# Fitting an antibody Fv to a RelE/ParE family toxin

A surface that mixes charged and oily side chains poses a chemical problem: covering it displaces water, and any charge left buried needs a new partner. The site considered here, on a bacterial RelE/ParE family toxin from a type II toxin-antitoxin system, was such a surface. Its helices and strands placed arginines and carboxylates among aromatic and aliphatic groups. All structures and binding effects below were predicted by a model and are not experimental results.

Target sequence: MPFTLHYHPAVRVEDLPLIDRKIKDRIRKAIEERLQTAPQDYGVPLRKSLKGYWKLRVGDYRVVFKIVESEVWILGIRHRKSVYMEIGAGM

Starting Fv (VH and VL): VH: EVQLVQSGAEVKKPGSSVKVSCKASGGFFSEDLISWVRQAPGQGLEWMGGIQVVIGTANYAQKFQGRVTITADESTSTAYMELSSLRSEDTAVYYCAREQLGYNDGVIWGQGTLVTVSS VL: NFMLTQPHSVSESPGKTVTISCTRSSGGGVIFNVYWYQQRPGSAPTTVIYRPSERPSGVPDRFSGSIDSSSNSASLTISGLKTEDEADYYCQSNDIFDDITVFGGGTKLTVL

Modelled complex:
Amino acid sequence: MPFTLHYHPAVRVEDLPLIDRKIKDRIRKAIEERLQTAPQDYGVPLRKSLKGYWKLRVGDYRVVFKIVESEVWILGIRHRKSVYMEIGAGM
Amino acid sequence: EVQLVQSGAEVKKPGSSVKVSCKASGGFFSEDLISWVRQAPGQGLEWMGGIQVVIGTANYAQKFQGRVTITADESTSTAYMELSSLRSEDTAVYYCAREQLGYNDGVIWGQGTLVTVSS
Amino acid sequence: NFMLTQPHSVSESPGKTVTISCTRSSGGGVIFNVYWYQQRPGSAPTTVIYRPSERPSGVPDRFSGSIDSSSNSASLTISGLKTEDEADYYCQSNDIFDDITVFGGGTKLTVL
């Protein structure tokens, strides 16, 4: 059974406007193809203060998410350079 | 208490324009997403466009691109929708709707503004 | 762009449960960020479910929302139907990648 996708409001307002259309399409495809089906297989778990969260690498971007039962919550989509400030030890 | 109050009903001739206002009270207007939705008599809800107030960027449904302009004035907490080149099929009730970013309180609707386009 | 398809009408008896579906067209996108609105005759719409399946203050817990990713659809479920639930119901999805909003065609609920 596929996972239900949810996007935090900050992804719409803060993250996606900074990303050009071609890269947004690639990120959307990766989320829908990988995280909807097997988020634990494609994601890398984060450690320390971010334990319980996951990341998916898509080119130079990182998709930060959490898994709750059959739901995947997309919490951030940031360039790998700027994600340091928000992810802590997993950088 | 969060409310949206819209301007009054208007009667317009074909080919003219209409500008509907939507004044928000309560909360922080700059954090809002304001959408404009219309409903022709006996029909469903139709999204026209919206504006992210903090960014100042409006987007529009393809059907209305080129005829609709959506703006917001933070100093008066008021959003506007202007629809040009009016036709009789633009006769509808026009609603504004507000979603407050970061609060997840759902969507608050204005009372609606009837715009009648007749010759 | 995509469409949201709802049944034109549904009816059920007081005290029973009704489910209203909202299916996103197969044009390559997954349904997400779904809202449900109630509109009584002569009134503006009001929100009964917002993303993911939250109820605004004052909405009874007999209203619930869900998403079925395998059918690419959302559902509004109303249990313990009351005559006051008779209204039109609309789903909405905000596609944040394409920066568009789409409403379903609406479903007339009759409580008999």
């Amino acid at each position: 059974m596929p996972f239900t996708l949810h996007y935090h409001p900050a992804v719409r307002v803060e993250d996606l406007p900074l990303i050009d259309r071609k890269i947004k399409d690639r990120i959307r495809k990766a989320i829908e193809e990988r995280l909807q089906t097997a988020p634990q297989d494609y994601g890398v778990p984060l450690r320390k203060s971010l334990k319980g969260y996951w990341k998916l690498r898509v080119g130079d971007y990182r998709v930060v998410f959490k898994i709750v039962e059959s739901e995947v919550w997309i919490l951030g989509i940031r360039h790998r350079k700027s994600v340091y400030m928000e992810i802590g030890a997993g950088m | 208490e969060v409310q949206l109050v819209q301007s009054g009903a208007e009667v317009k001739k074909p080919g003219s324009s209409v500008k509907v206002s939507c004044k928000a009270s309560g909360g922080f207007f700059s954090e809002d997403l304001i959408s404009w939705v219309r409903q022709a008599p006996g029909q469903g809800l139709e999204w026209m466009g919206g504006i992210q107030v903090v960014i100042g960027t409006a987007n529009y449904a393809q059907k209305f691109q080129g005829r609709v302009t959506i703006t917001a004035d933070e100093s008066t907490s008021t959003a506007y929708m202007e629809l040009s080149s009016l036709r009789s099929e633009d006769t509808a009730v026009y609603y504004c709707a507000r979603e407050q970013l970061g609060y997840n309180d759902g969507v608050i609707w204005g009372q609606g503004t009837l715009v009648t386009v007749s010759s | 762009n995509f469409m949201l398809t709802q049944p034109h009408s549904v009816s059920e008896s007081p005290g029973k449960t009704v489910t209203i579906s909202c299916t996103r067209s197969s044009g390559g996108g997954v349904i997400f960020n779904v809202y449900w609105y109630q509109q009584r005759p002569g009134s503006a719409p009001t929100t009964v479910i917002y993303r993911p399946s939250e109820r605004p203050s004052g909405v009874p817990d007999r209203f619930s929302g869900s998403i079925d990713s395998s059918s690419n659809s959302a559902s509004l479920t109303i249990s313990g139907l009351k005559t006051e639930d008779e209204a039109d119901y609309y789903c909405q999805s905000n596609d944040i990648f394409d920066d568009i909003t789409v409403f379903g065609g609406g479903t007339k609920l009759t409580v008999l």

Binder residues carry H: for the heavy chain or L: for the light chain, and target residues have no prefix. Numbering is sequential along each chain and follows no antibody scheme. Each step was compared with the baseline, meaning the best design up to that point.

## Step 1: L:P52I and L:D95W

With L:P52I in CDR-L2 and L:D95W in CDR-L3, computed binding went down. The proline had rested against H6 and W73, and the aspartate had formed a salt bridge with R28. The variant could not be placed reliably on the target. Losing the charge opposite R28 was a plausible cost, but the two mutations were not separated. Neither was kept.

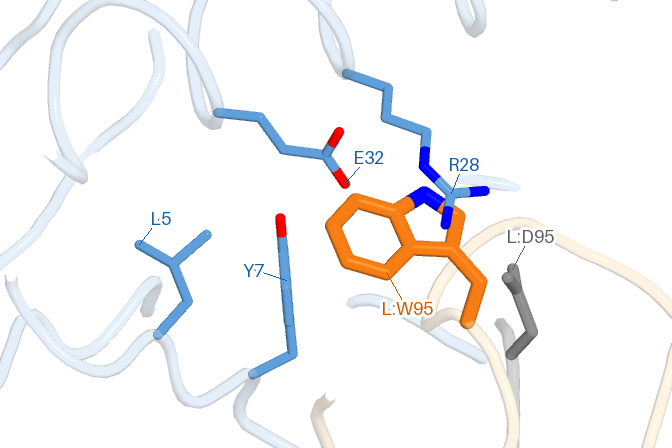
L:D95W laid onto the earlier design's pose near L5, Y7, R28 and E32, with the old side chain gray, the new one orange and target residues blue. Throughout, dashed lines are the polar contacts of just the one model drawn; only those that persist from model to model count as bonds in the text.

## Step 2: L:N33K and L:N94S

The pair L:N33K and L:N94S lowered computed binding and was dropped. Both asparagines had made only glancing contact, L:N33 in CDR-L1 with Y7 and L:N94 in CDR-L3 with R12. No dependable pose emerged for the variant, and such light contacts did not explain the decline.

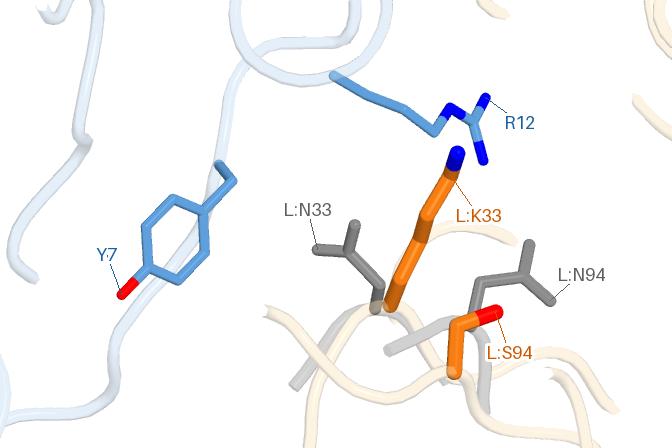
L:N33K and L:N94S laid onto the earlier design's pose, with Y7 and R12.

## Step 3: L:I96E

After L:I96E, computed binding fell. This CDR-L3 isoleucine had nestled against Y7, R12 and L16, whereas the glutamate variant had no well-defined pose. A carboxylate can pair with arginine, but here it probably paid too much to shed water beside an aromatic ring and a leucine. The isoleucine stayed.

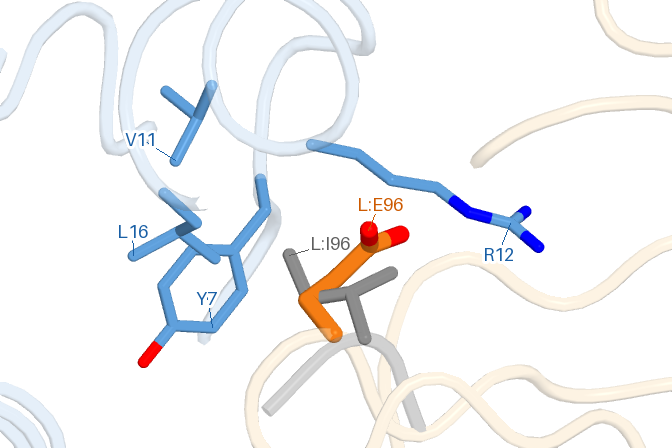
L:I96E among Y7, V11, R12 and L16.

## Step 4: L:R51V

L:R51V raised computed binding and entered the baseline. The CDR-L2 arginine had leaned on P9, while the valine made no lasting contact with the target. Elsewhere, H:L33 gained packing against R12, and L:F97 against K24. The benefit therefore seemed indirect: removing a long, positive side chain may have let other loops settle closer.

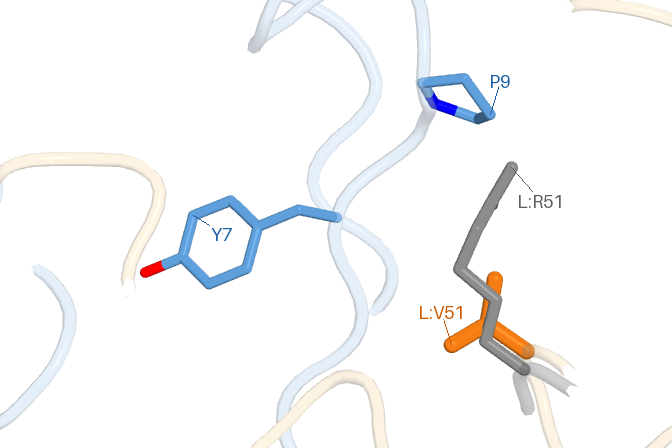
L:R51V shown with Y7 and P9.

## Step 5: H:I55V

Shortening a CDR-H2 side chain with H:I55V left computed binding about the same. The isoleucine had reached P17, and the valine, one carbon smaller, no longer touched the target consistently. That contact apparently contributed little. The baseline retained H:I55.

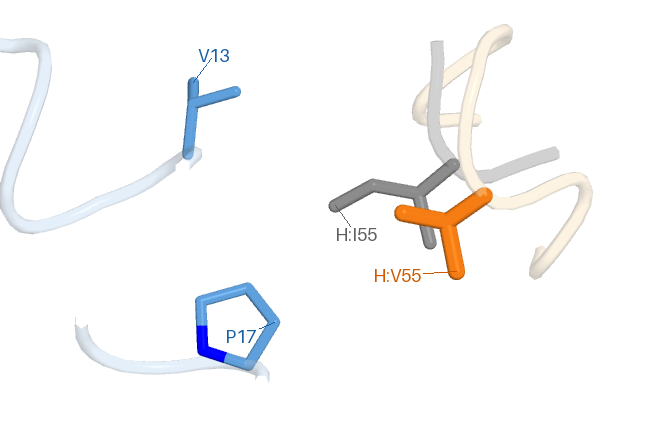
H:I55V shown with V13 and P17.

## Step 6: L:F97S

L:F97S sent computed binding down sharply and was discarded. The CDR-L3 phenylalanine had lain against Y7, L16, K24 and R28, with a backbone hydrogen bond to R21. The serine variant could not be positioned with confidence. Lysine and arginine have long hydrocarbon stems, so these neighbors likely formed a greasy cradle that a small hydroxyl side chain could not fill.

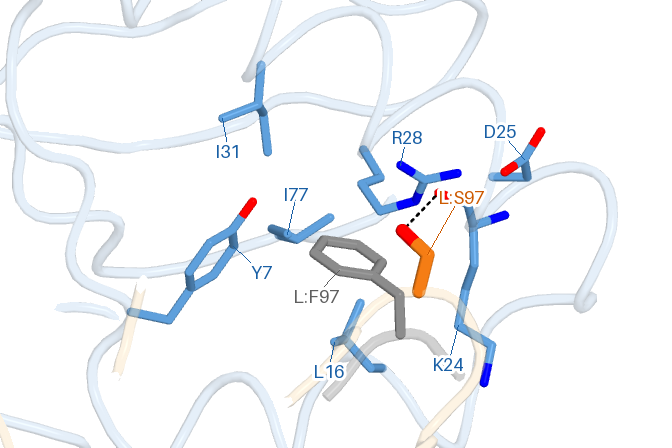
L:F97S with surrounding target residues, including Y7, L16, K24 and R28.

## Step 7: L:V30T

When L:V30T was introduced in CDR-L1, computed binding went down. The valine had packed against E32 and Q36, and the variant's pose was uncertain. Threonine has nearly the same shape but swaps a methyl for a hydroxyl, which suggested that this position preferred a nonpolar surface despite its polar neighbors. The valine remained.

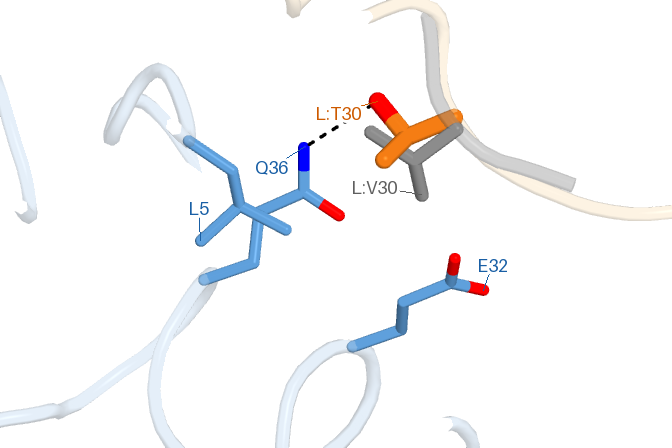
L:V30T near L5, E32 and Q36.

## Step 8: H:G102Y

With H:G102Y in CDR-H3, computed binding went up. The glycine had no persistent contact with the target, whereas the tyrosine formed a hydrogen bond to E14. Tyrosine holds a hydrogen-bond donor at the end of a rigid ring, and reaching the carboxylate probably accounted for the gain. The mutation was carried forward.

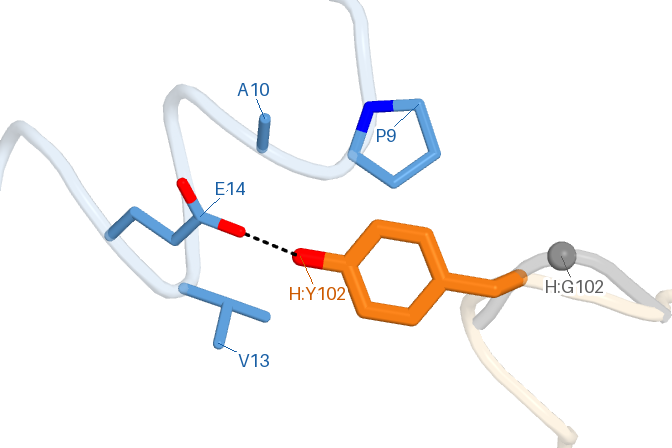
H:G102Y shown with P9, A10, V13 and E14.

## Step 9: H:L33Y and H:Q52D

Combining H:L33Y in CDR-H1 with H:Q52D in CDR-H2 brought a steep drop in computed binding. The leucine had packed against R12, and the glutamine had just brushed R12 and V13. The variant yielded no trustworthy pose. A hydroxyl or carboxylate may have been buried without a partner, but the loss could not be assigned to either mutation. Both were set aside.

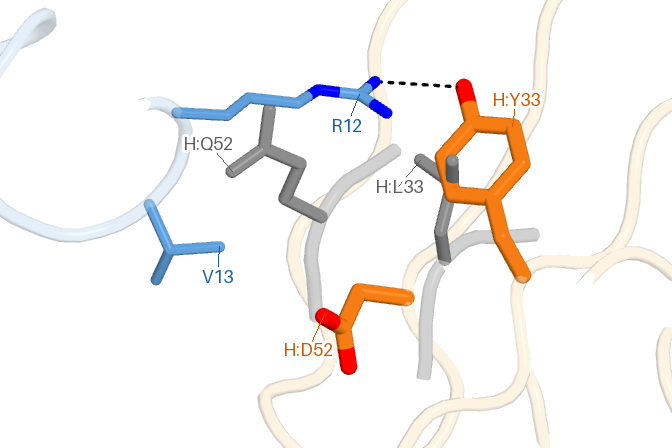
H:L33Y and H:Q52D near R12 and V13.

## Step 10: L:D98E

L:D98E made little difference to computed binding. The CDR-L3 aspartate had formed salt bridges with R21 and R28. The longer glutamate kept only the bridge to R21 and still sat near the like charge of D25. Retaining a negative charge seemed sufficient to offset the altered geometry, and the baseline kept the aspartate.

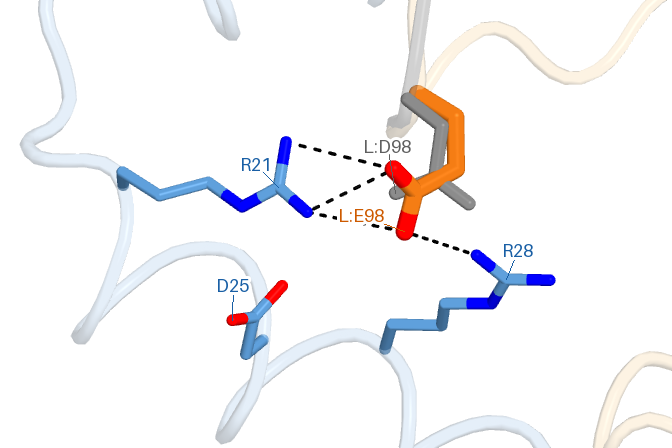
L:D98E shown with R21, D25 and R28.

## Step 11: H:E31R and L:F32S

Made together, H:E31R and L:F32S moved computed binding up, and both joined the baseline. In CDR-H1, the glutamate had no regular target contact, while the arginine grazed E14. In CDR-L1, serine packed against Y7 as phenylalanine had. H:Q52 gained packing on V13, H:Y102 gained it on H8 and A10, and L:D98 was no longer close to D25.

The charge reversal may have suited the acidic E14, or the smaller residue beside Y7 may have let the Fv shift. Neither mutation was tested alone, so the credit belonged to the pair.

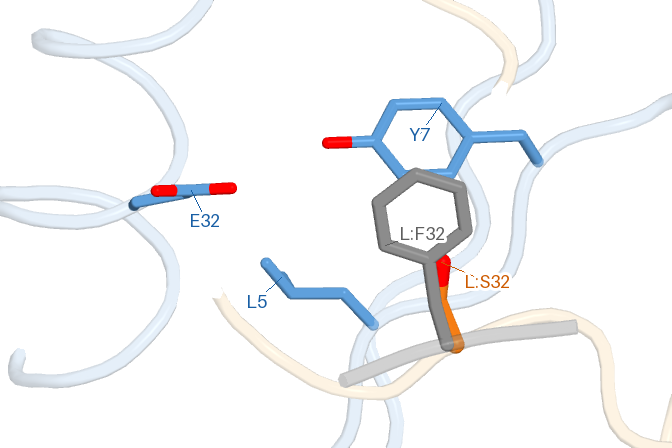
L:F32S shown with L5, Y7 and E32.

## Step 12: L:P52D

L:P52D increased computed binding and was adopted. Proline had packed against H6 and W73. Aspartate gave up W73 but stayed against H6 and hydrogen-bonded to it, a likely source of the gain because histidine can donate to a carboxylate.

The wider interface also shifted. R12 gained a salt bridge with H:E99 and a hydrogen bond with L:Y35, and H:I55 met P17. Meanwhile, H:Q52 left V13, H:Y102 left H8, and L:N33 lost a hydrogen bond to the Y7 backbone.

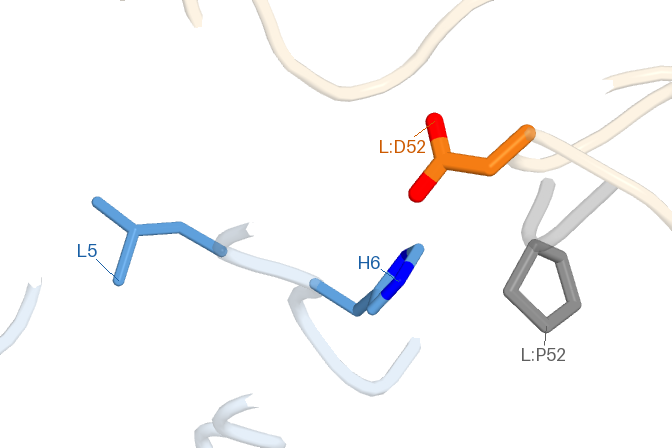
L:P52D near L5 and H6, with the old binder laid onto the new pose.

## Step 13: H:L33I

Following H:L33I, computed binding held roughly steady. The leucine had only skimmed R12 in this baseline, and the isoleucine packed against V13 instead. Trading one modest contact for another apparently offered no advantage, so H:L33 stayed.

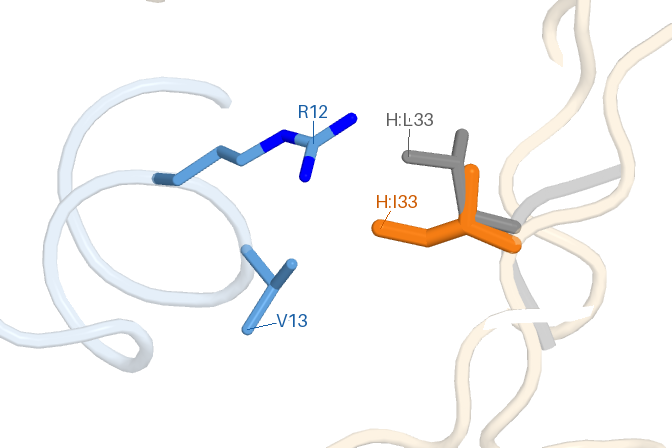
H:L33I shown with R12 and V13.

## Step 14: H:L33F and L:G29Y

H:L33F and L:G29Y together left computed binding essentially unchanged. Phenylalanine packed against R12, which leucine had scarcely reached. In CDR-L1, tyrosine lay against R28 and E32, where glycine had only grazed E32. H:Q52 regained V13 and L:V30 made a backbone hydrogen bond to E32, but L:Y35 lost its bond to R12. These gains and losses may have cancelled. Neither mutation was retained.

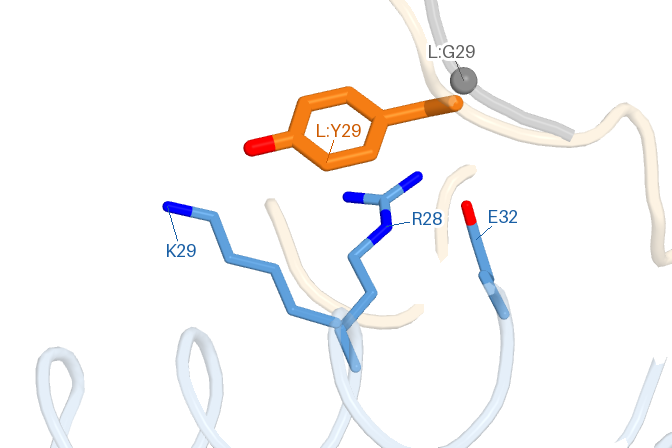
L:G29Y near R28, K29 and E32.

## Step 15: L:F97D

With L:F97D, computed binding went far down. The ring had been surrounded by Y7, L16, K24, R28 and I77, and the residue had made a backbone hydrogen bond to K24. No reliable pose was found with aspartate. The nearby positive charges apparently could not compensate for replacing a large nonpolar group with a short acid. The baseline was unchanged.

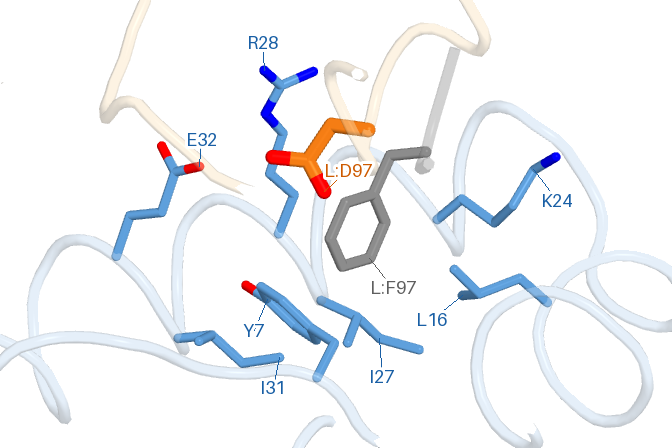
L:F97D laid onto the earlier design's pose, with target residues including Y7, L16, K24 and R28.

## Step 16: L:D52A and L:N94D

The combination of L:D52A and L:N94D reduced computed binding and was not kept. Alanine still touched H6 but lost the hydrogen bond. L:D94 preserved the asparagine's packing on R12 and added a salt bridge, while H:E99 and L:Y35 lost their bonds to that arginine. H:L33 gained packing on R12, and L:N33 packed against Y7 and hydrogen-bonded to its backbone.

The new acid may simply have displaced the existing partners of R12, leaving the loss at H6 uncompensated, though the two effects were not isolated.

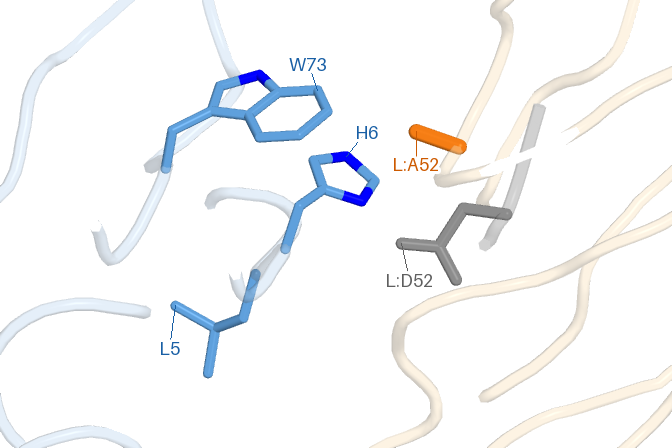
L:D52A shown with L5, H6 and W73.

## Step 17: L:F97E

L:F97E caused a large fall in computed binding. It removed the ring that had packed against Y7, L16, K24, R28 and I77, and the variant had no convincing placement. Glutamate reaches farther than aspartate or serine, yet all of them fared badly, which pointed to lost hydrophobic bulk as the shared cause. The phenylalanine was retained.

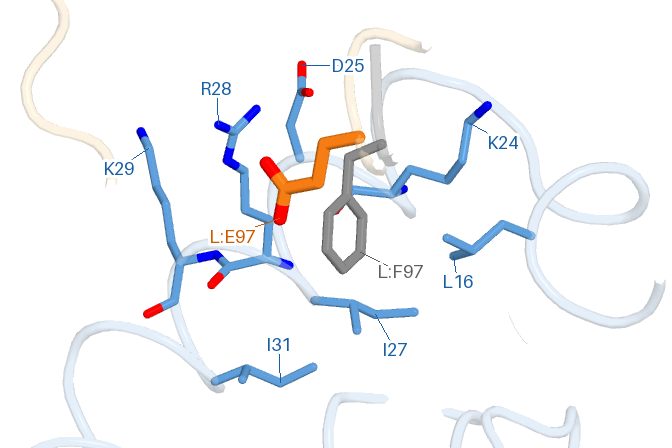
L:F97E laid onto the earlier design's pose, with target residues including L16, K24, D25 and R28.

## Step 18: L:V30L

With L:V30L, computed binding stayed about level. Leucine packed against E32 and Q36 just as valine had. H:L33 gained packing on R12 and V13, and L:D99 formed a salt bridge with K24, while L:S69 lost a hydrogen bond to T4. Taken with the threonine result, this suggested that the position tolerated extra size better than added polarity. The baseline kept valine.

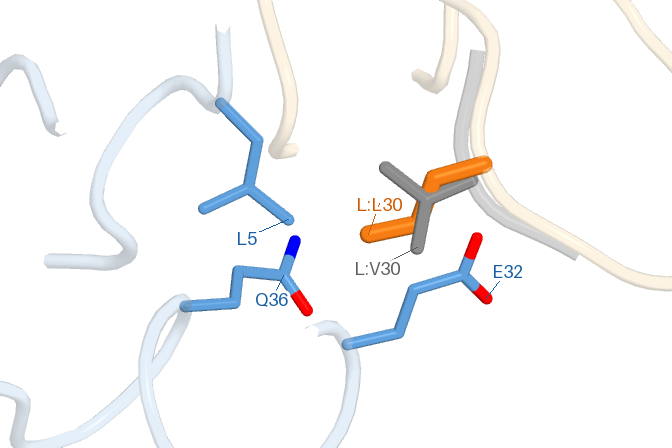
L:V30L near L5, E32 and Q36.

## The best design

The design from step 12 ranked best overall, with computed binding far above that of the start and a confidently predicted interface. It carried H:E31R, H:G102Y, L:F32S, L:R51V and L:P52D.

Final Fv: VH: EVQLVQSGAEVKKPGSSVKVSCKASGGFFSRDLISWVRQAPGQGLEWMGGIQVVIGTANYAQKFQGRVTITADESTSTAYMELSSLRSEDTAVYYCAREQLYYNDGVIWGQGTLVTVSS VL: NFMLTQPHSVSESPGKTVTISCTRSSGGGVISNVYWYQQRPGSAPTTVIYVDSERPSGVPDRFSGSIDSSSNSASLTISGLKTEDEADYYCQSNDIFDDITVFGGGTKLTVL

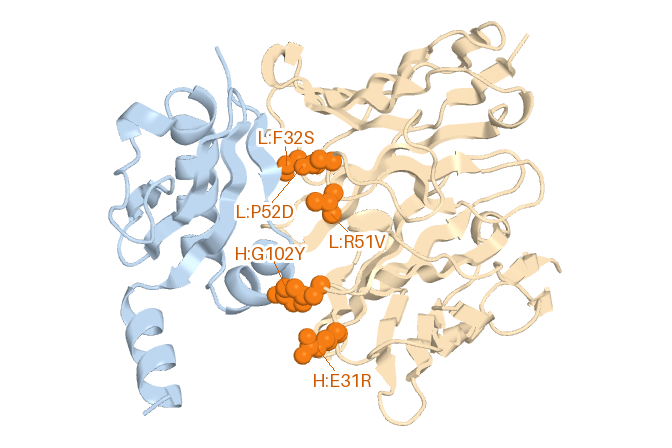
The whole final complex, with the target pale blue, the binder pale orange and side chains that differ from the start as orange spheres.

## What this target wanted from a binder

The predictions favored a hydrophobic center supplied by CDR-L3, with L:I96 and especially L:F97 against the patch around Y7 and L16. They also favored an aliphatic residue at L:30 against E32 and Q36, where valine and leucine served about equally.

Around that center, the preferred design matched polar groups to specific partners. L:D95 paired with R28, and L:D98, which could also be glutamate, paired with R21 and R28. An aspartate at L:52 hydrogen-bonded to H6, a tyrosine at H:102 reached E14, and H:E99 and L:Y35 held R12. Valine was favored over arginine at L:51, while H:R31 and L:S32 were supported only as a pair. H:L101 on V13 and the framework residues L:I67, L:S69 and L:S70 along P2 to T4 extended the modelled interface but were never varied.

The predictions argued most strongly against small polar or acidic residues at L:97, and also against an acid at L:96 or threonine at L:30. Among paired mutations, H:L33Y with H:Q52D was the one most clearly to avoid. A nearby arginine was not reason enough to add a carboxylate, and extra packing at H:33 or L:29 did not raise computed binding.